# A nanobody against a bacterial polymerase beta nucleotidyltransferase domain

An aspartate on a β-strand marks this site, with a second aspartate on a nearby loop and a helix of leucines, valines and an arginine alongside. The target is a bacterial polymerase beta nucleotidyltransferase domain-containing protein, and the binder is a nanobody. All complexes here are models, and all binding outcomes are predictions drawn from them, not measurements.

Target sequence: MVIADPHLDEIVRLLKGYEPERIILFGSRARGDADEYSDYDLIVIKRTERPFLERLRDMVPYLVAFGRTADILVYTPEEFEQMGEVGLGWMVRQEGVVLYERPQDGSAQVV

Starting nanobody: DVQLQASGGGSVQAGGSLRLSCVASQNLPSFAILGWYRQVPGSQRERVALIVLDEINYAGSVEGRFTISRDNAKNSIYLQMNNLKPEDSAVYYCRASLFRAYWGQGTQVTVSS

This is the structural model for those sequences.
């Protein structure tokens, strides 16, 4: 599903500087029931050895630069897979919209 | 589900001070992103201050004049506002994010010259 929102293009552009594997939108803006004050809720998939809480700190410059209210949570691919289909993992798997996925050599392994 | 109750707004002359409070209905864990935002009619909510873990970020227009803080024992977030200017007049909203955002109802700050 393509979401035409120039603010999404902006946050994706900003977050590419972090070199993520994937950026996923969820919440009201992914469902299509957001209003003008709704937050942008994002999951960022990143291969990293940094602990989860340090990744929250790493997102501060992106939150500040974006200019709209957002929540950015960073998980490794393994952590995201381990969420399974309960709680946040269920919500993201039901309504998540992939906004960006890092190109791979050969381009064959996107799931 | 978290409910936030903001208070402490009022009218003050330029150069004055106010202290805003925001009480959460439950414990705010250390990973919660906490903040204050403000809004004038017809505009988007503007970031005033954020707490992310031990890092604090202020909007440039308020830096040096405002101080955000938290008191974990009282489940509270504060905004100390000093040297207030007419441009600071707005409705101030507290916000807490714990996988999703929760907003307070807002408290009006009016600064007269």
């Amino acid at each position: 599903m393509v979401i035409a929102d120039p603010h999404l293009d902006e946050i994706v552009r900003l977050l590419k500087g972090y070199e993520p594997e994937r950026i996923i939108l969820f919440g009201s803006r992914a469902r299509g029931d957001a209003d003008e004050y709704s937050d942008y809720d994002l999951i960022v998939i990143k291969r990293t050895e940094r602990p989860f809480l340090e990744r929250l700190r790493d997102m501060v410059p992106y939150l500040v630069a974006f200019g709209r209210t957002a929540d950015i949570l960073v998980y490794t691919p393994e952590e995201f897979e381990q969420m399974g289909e309960v709680g946040l993992g269920w919500m993201v798997r039901q309504e998540g919209v992939v906004l960006y996925e890092r190109p791979q050599d050969g381009s064959a392994q996107v799931v | 589900d978290v409910q936030l109750q903001a208070s402490g707004g009022g009218s003050v002359q330029a150069g004055g001070s106010l202290r805003l409070s925001c009480v959460a209905s439950q414990n705010l864990p250390s990973f919660a992103i906490l903040g204050w935002y403000r809004q004038v009619p017809g505009s988007q909510r503007e970031r005033v201050a954020l707490i992310v873990l031990d890092e604090i970020n202020y909007a440039g227009s308020v830096e040096g004049r405002f101080t955000i803080s938290r008191d974990n024992a009282k489940n509270s977030i504060y905004l100390q506002m000093n040297n207030l200017k007419p441009e600071d007049s707005a409705v101030y909203y507290c916000r807490a994010s714990l996988f999703r955002a929760y907003w307070g109802q807002g408290t009006q700050v009016t600064v007269s010259s």

Numbering runs sequentially along each chain, not by an antibody scheme. At the start, the binder's CDR3 meets the target's strand aspartate, Asp71, and loop aspartate, Asp39. CDR2 lies against the target helix running from Leu53 to Val64, and framework residues rest on the target's Val64, Arg68 and Thr69. Each round mutates the best design so far and is compared with it.

## Round 1: Ala101 to Gly

The takeaway for Ala101 to Gly in CDR3 is that predicted binding improves. The alanine only grazes the target's Asp39 and Asp71, whereas the glycine makes a backbone hydrogen bond to Asp71. Removing the methyl group probably lets the main chain approach the carboxylate. The binder's Arg95 loses its hydrogen bond to the backbone of the target's Ala70, but Gly101 is carried forward.

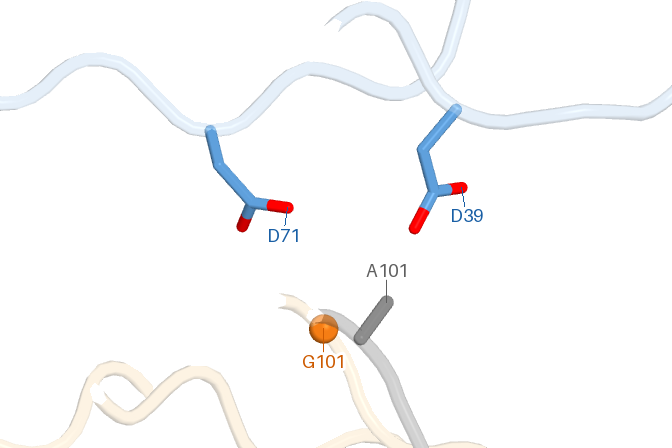
Ala101 to Gly beside the target's Asp39 and Asp71, with the old side chain gray, the new one orange and target residues blue. Only one of the repeated predictions is pictured each time, with dashes for its possible hydrogen bonds; the text follows the consensus of the predictions, so the two can differ.

## Round 2: Val52 to Thr and Phe99 to Tyr

If the binder takes on Val52 to Thr in CDR2 and Phe99 to Tyr in CDR3, its engagement will likely be badly impaired. Val52 packs against the target's Leu56 and Val60, and Phe99 against its Leu73. Both mutations bring a hydroxyl to a greasy contact, but the variant has no reliable pose, and we cannot assign blame to either. Neither is kept.

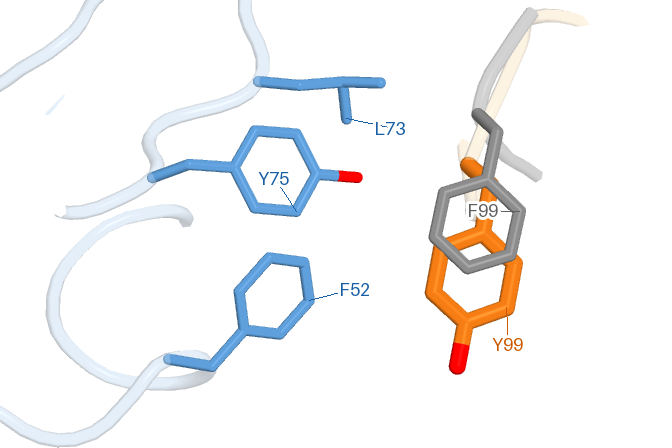
Phe99 to Tyr, with the target's Phe52, Leu73 and Tyr75.

## Round 3: Ser97 to Arg

Changing Ser97 to Arg in CDR3 makes the predicted hold much looser. The serine hydrogen-bonds to the target's Asp71, and the arginine packs against that residue and forms a salt bridge. The charges match, but the binder's Phe99 comes off the target's Leu73, suggesting that the long side chain crowds the loop. Serine stays.

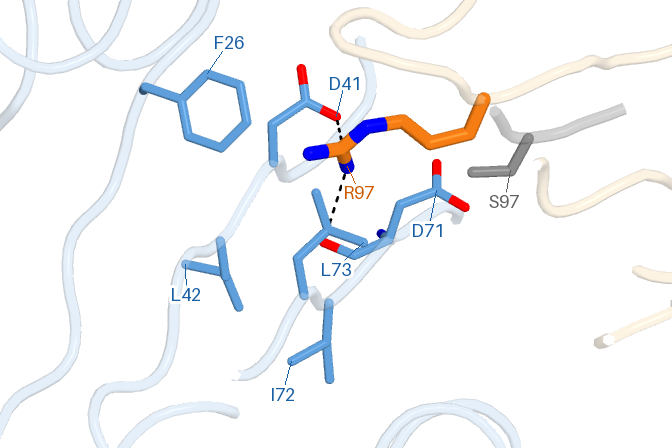
Ser97 to Arg, with the target's Phe26, Asp41, Asp71 and Leu73.

## Round 4: Glu55 to Asp

With Glu55 to Asp in CDR2, predicted binding holds steady. In the best design so far, the glutamate rests on the target's Val60, while the shorter aspartate packs against its Arg57 and forms a salt bridge. That brings no clear gain, perhaps because water competes for both charges. The mutation is not carried forward.

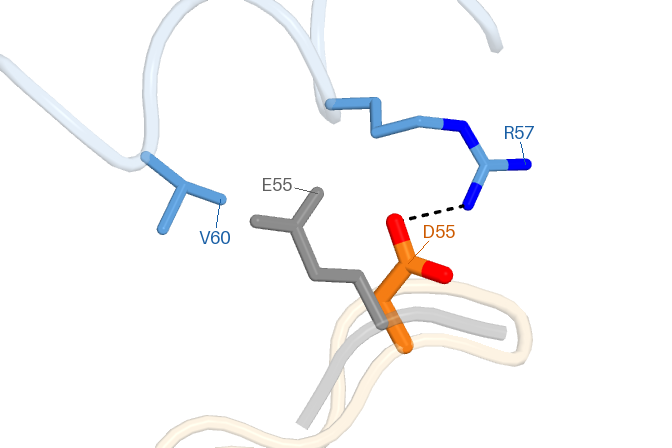
Glu55 to Asp, with the target's Arg57 and Val60.

## Round 5: Phe31 to Tyr

Give the binder Phe31 to Tyr in CDR1, and its engagement will likely be preserved. Either ring just brushes the target's Leu53 and Leu56, so the hydroxyl seems to have little to help or disturb. The binder's Phe99 loses contact with the target's Leu73 at no evident cost. Phe31 remains.

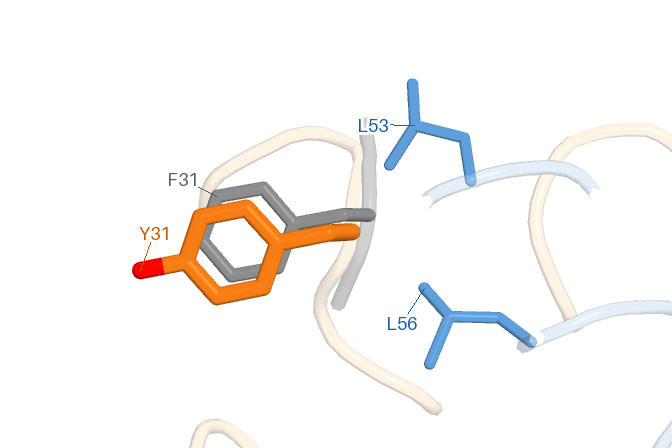
Phe31 to Tyr, with the target's Leu53 and Leu56.

## Round 6: Val52 to Phe

Changing Val52 to Phe leaves the modeled hold neither tighter nor looser. The ring keeps valine's contacts with the target's Leu56 and Val60 and also reaches Arg57, to which the binder's Glu55 gains a salt bridge. Meanwhile the binder's Leu53 leaves the target's Arg57, and its Arg47 leaves the target's Val64. Gains and losses appear to cancel, and valine stays.

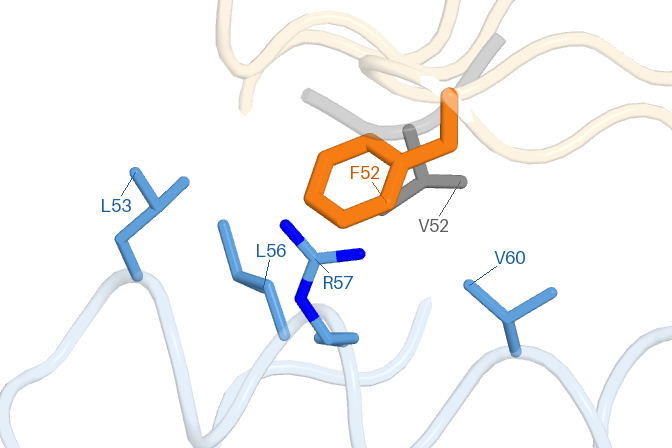
Val52 to Phe, with the target's Leu53, Leu56, Arg57 and Val60.

## Round 7: Arg95 to Asp

For Arg95 to Asp in CDR3, predicted binding deteriorates sharply. The arginine forms salt bridges with the target's Asp39 and Asp71 and packs on Thr69. With aspartate, the binder finds no dependable pose. The likely reason is that a carboxylate forfeits those bridges and is repelled by the acidic patch. The mutation is dropped.

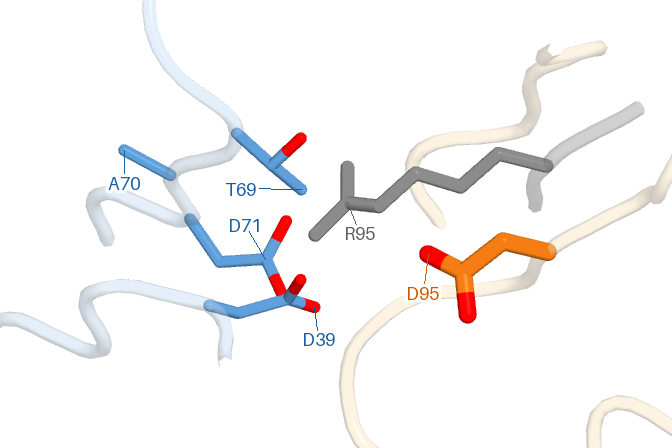
Arg95 to Asp, with the target's Asp39, Thr69, Ala70 and Asp71.

## Round 8: Arg95 to Lys

If the binder takes on Arg95 to Lys, its engagement will likely be enhanced. Lysine keeps the salt bridges to the target's Asp39 and Asp71, and trades packing on Thr69 for a hydrogen bond to the Ala70 backbone. The binder's framework Trp103 also settles onto Asp39. A compact ammonium group may fit among these oxygens better than a broad guanidinium. Lys95 joins Gly101 in the best design so far.

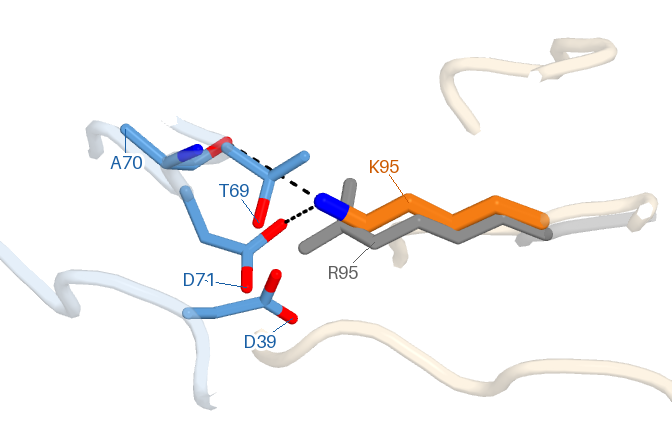
Arg95 to Lys, with the target's Asp39, Thr69, Ala70 and Asp71.

## Round 9: Lys95 to Gly

Changing Lys95 to Gly makes the computed hold far looser. Glycine has no side chain to reach the target's Asp39, Asp71 or Ala70 backbone, and no trustworthy pose emerges. Since this mutation introduces no repulsion, the position seems to need a positive charge, beyond merely avoiding a negative one. Lysine is retained.

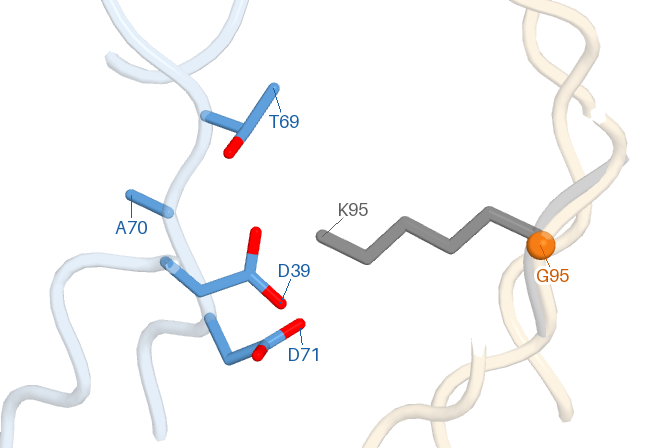
Lys95 to Gly laid onto the earlier design's pose, with the target's Asp39, Thr69, Ala70 and Asp71.

## Round 10: Ser97 to Leu

With Ser97 to Leu, predicted binding deteriorates severely. Leucine presses on the target's Asp71 but cannot replace serine's hydrogen bond. The binder's Lys95 also loses the target's Ala70 backbone, its Phe99 loses Leu73, and its Leu53 loses Arg57. As with arginine, extra bulk seems to unsettle the surrounding contacts. Serine stays.

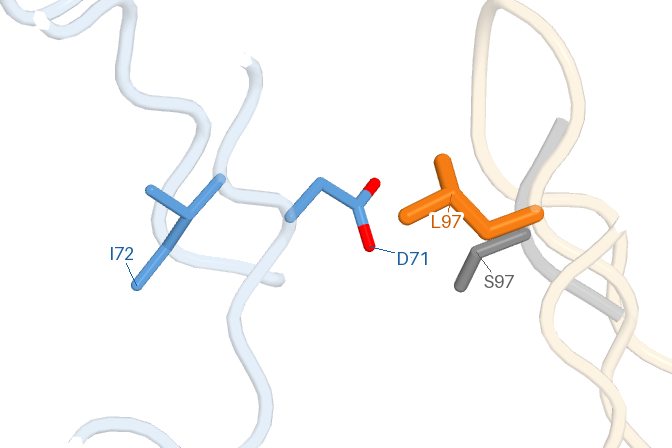
Ser97 to Leu, with the target's Asp71 and Ile72.

## Round 11: Glu55 to Asp and Phe99 to Tyr

Give the binder Glu55 to Asp together with Phe99 to Tyr, and its engagement will likely be enhanced. Glu55 by now forms a salt bridge with the target's Arg57, and aspartate preserves it. Where Phe99 packs on the target's Leu73, tyrosine lies against Phe26, Leu88 and Met91, a hydrophobic group well suited to a ring. The binder's Val52 also gains contact with Arg57.

Asp55 alone made little difference in round 4, which points toward the tyrosine, but the background has changed and Tyr99 is never tested alone. By the same cautious reasoning, Thr52 becomes the likelier culprit in round 2. Asp55 and Tyr99 are both carried forward.

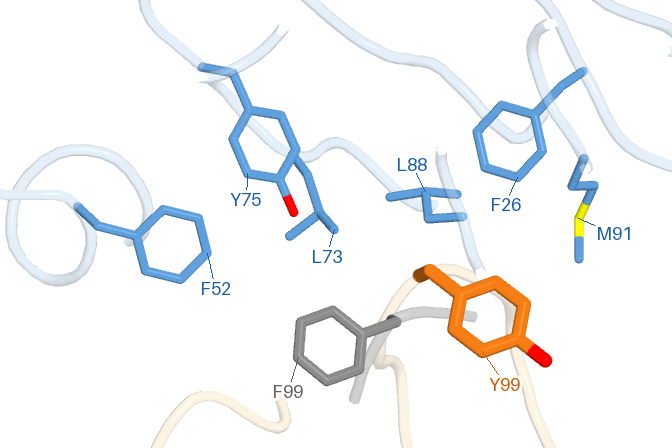
Phe99 to Tyr, with the target's Phe26, Leu73, Leu88 and Met91.

## Round 12: Leu53 to Asp

Changing the binder's Leu53 to Asp in CDR2 makes the predicted hold much looser. The leucine packs on the target's Leu53 and Arg57. Aspartate still touches the former and forms a salt bridge with the latter, and the binder's Phe31 and Asp55 gain packing. However, its Val52 lifts off the target's Leu56 and Val60, and its Tyr99 off Phe26. The new charge pair apparently cannot repay that hydrophobic loss, so leucine stays.

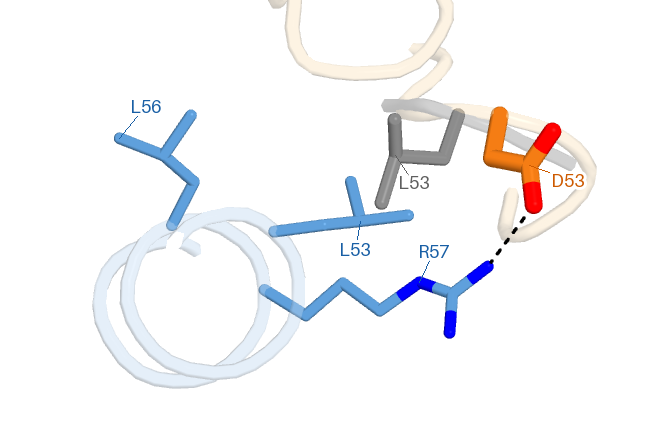
The binder's Leu53 to Asp, with the target's Leu53, Leu56 and Arg57.

## Round 13: Gly101 to Ile

For Gly101 to Ile, predicted binding deteriorates steeply. Glycine's backbone hydrogen-bonds to the target's Asp71, whereas the isoleucine variant has no credible pose. Even alanine fares worse than glycine here, so a branched side chain probably holds the main chain away from the aspartate. Glycine is kept.

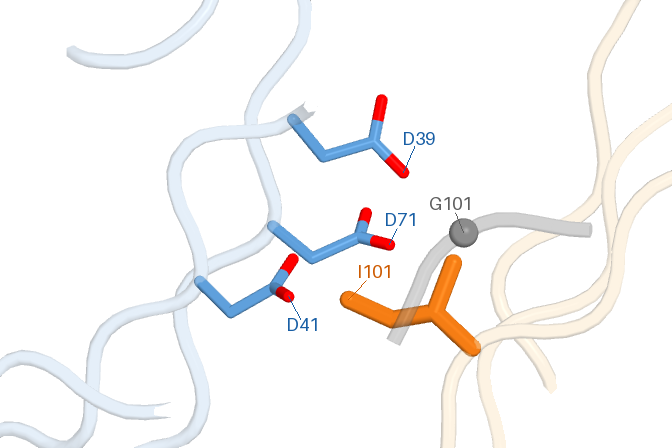
Gly101 to Ile, with the target's Asp39, Asp41 and Asp71.

## Round 14: Arg100 to Lys

If the binder takes on Arg100 to Lys in CDR3, its engagement will likely be preserved. Both side chains only skim the target's Asp41 and Asp71. The same swap helps at position 95, but here there seems to be no close fit to refine. Arg100 remains.

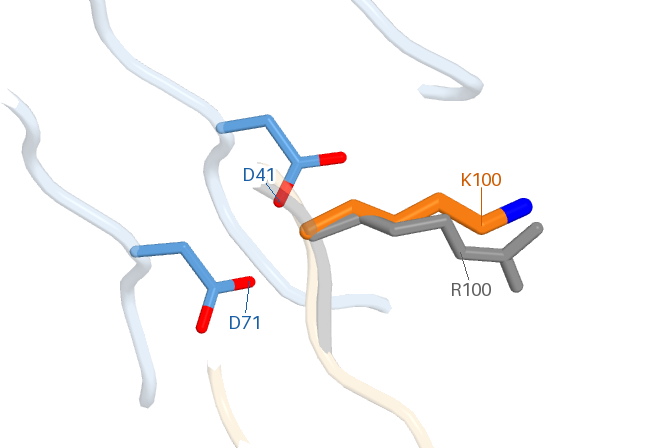
Arg100 to Lys, with the target's Asp41 and Asp71.

## Round 15: Leu53 to Tyr

Changing the binder's Leu53 to Tyr makes the modeled hold far looser. Tyrosine keeps contact with the target's Arg57 but leaves its Leu53. In CDR1, the binder's Phe31 moves onto the target's Leu53 and Leu56, and Ile33 onto Val60. Yet the binder's Val52 again loses Leu56 and Val60, and its Tyr99 loses Phe26. Two very different replacements cause the same losses, suggesting that leucine helps seat the binder on the helix. It stays.

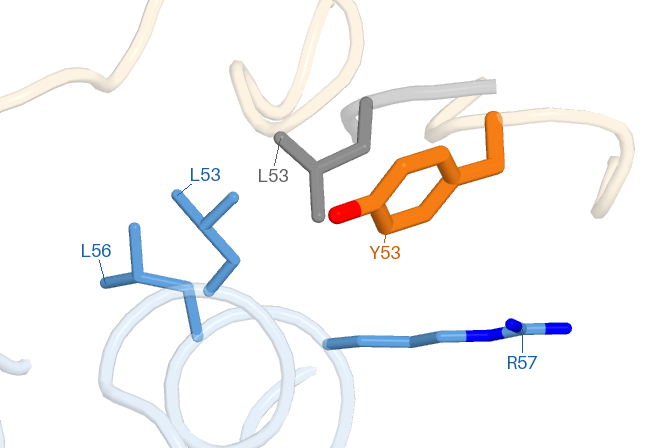
The binder's Leu53 to Tyr, with the target's Leu53, Leu56 and Arg57.

## Round 16: Leu53 to Tyr and Leu98 to Ala

With the binder's Leu53 to Tyr and, in CDR3, Leu98 to Ala, predicted binding deteriorates markedly. Tyr53 brings the same gains and losses as in round 15. Leu98 only grazes the target's Leu73, and alanine grazes Leu73 and Leu56. The tyrosine alone is enough for a large drop, and the alanine offers no evident rescue. Neither is kept.

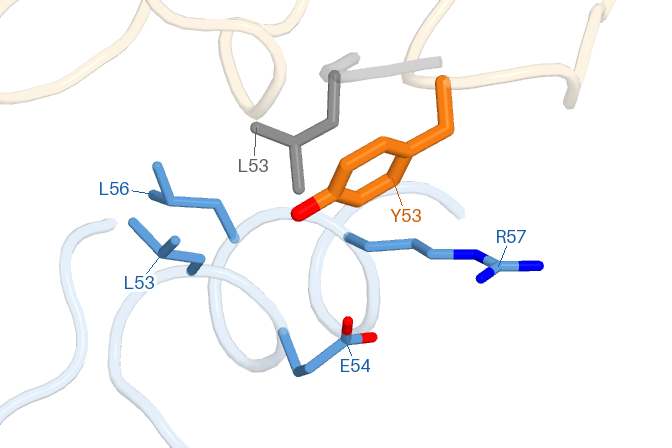
The binder's Leu53 to Tyr, with the target's Leu53, Glu54, Leu56 and Arg57.

## Round 17: Phe31 to Tyr and Ser97 to Phe

Give the binder Phe31 to Tyr and Ser97 to Phe, and its engagement will likely be greatly impaired. Phe31 now packs on the target's Phe52, and tyrosine shifts to its Leu53. Phe97 trades serine's hydrogen bond for packing on the target's Asp71 and Leu73. The binder's Asp55 gains packing on Arg57, but its Lys95 loses the Ala70 backbone and its Tyr99 loses Phe26 and Leu88. Earlier rounds make bulk at 97 the likelier cause, though this pair cannot prove it. Both are dropped.

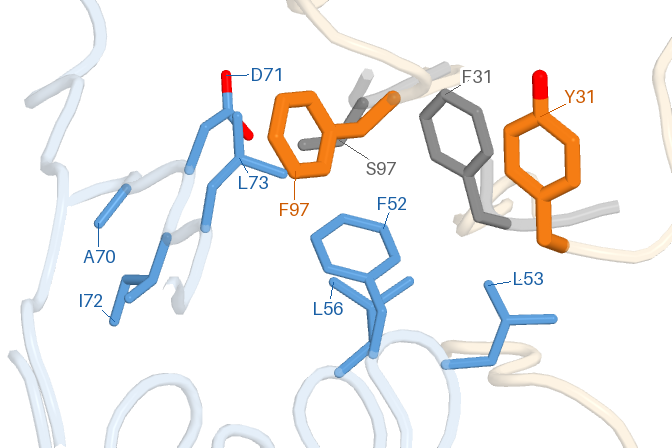
Ser97 to Phe and Phe31 to Tyr, with the target's Phe52, Leu53, Asp71 and Leu73.

## Round 18: Asp55 to Asn

Changing Asp55 to Asn makes the predicted hold much looser. Asparagine has nearly the same shape but no charge, and the salt bridge to the target's Arg57 fades to a slight touch. The binder's Tyr99 also loses the target's Phe26 and Met91. Since glutamate and aspartate are both tolerated, charge seems to matter more than length. Asp55 stays.

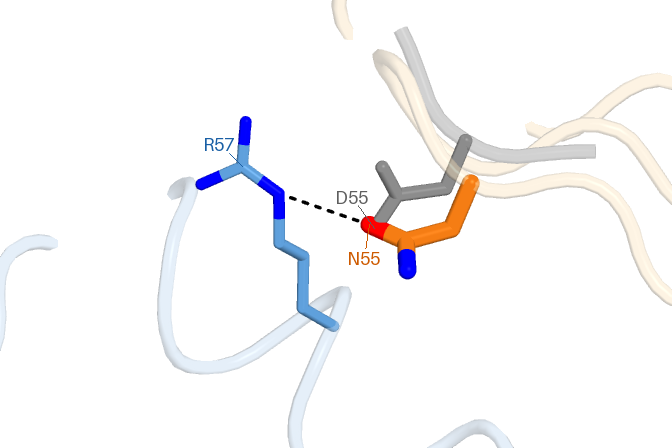
Asp55 to Asn, with the target's Arg57.

## The final design

The best design overall comes from round 11 and carries Glu55 to Asp, Arg95 to Lys, Phe99 to Tyr and Ala101 to Gly. It is predicted to bind far better than the starting nanobody, and its interface is modeled with confidence.

Final nanobody: DVQLQASGGGSVQAGGSLRLSCVASQNLPSFAILGWYRQVPGSQRERVALIVLDDINYAGSVEGRFTISRDNAKNSIYLQMNNLKPEDSAVYYCKASLYRGYWGQGTQVTVSS

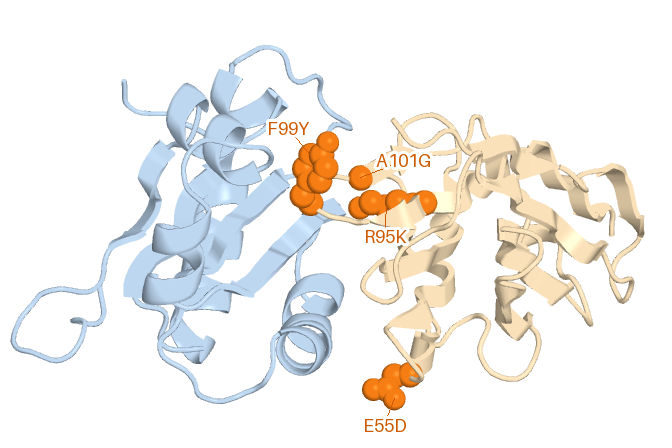
The final complex, with the target pale blue, the binder pale orange and side chains that differ from the start as orange spheres.

## What this target wants from a binder

At the target's Asp39 and Asp71, the predictions favor a close polar fit from CDR3: a positive charge at 95, preferably lysine, a small hydrogen-bonding serine at 97, and glycine at 101. Beside these, Tyr99, gained together with Asp55, covers the target's Phe26, Leu88 and Met91.

Along the target's helix, they favor a hydrophobic residue at binder position 52, leucine at 53, and an acid at 55 facing the target's Arg57. The binder's framework Tyr37, Gln44, Arg47 and Trp103 complete the interface, though their importance is untested. Positions 31 and 100 accept the conservative swaps tried.

The models argue against removing the charge at 55 or 95, adding bulk at 97 or 101, and placing aspartate or tyrosine at 53. Even a new salt bridge fails to improve predicted binding when it comes at the expense of the neighboring hydrophobic packing.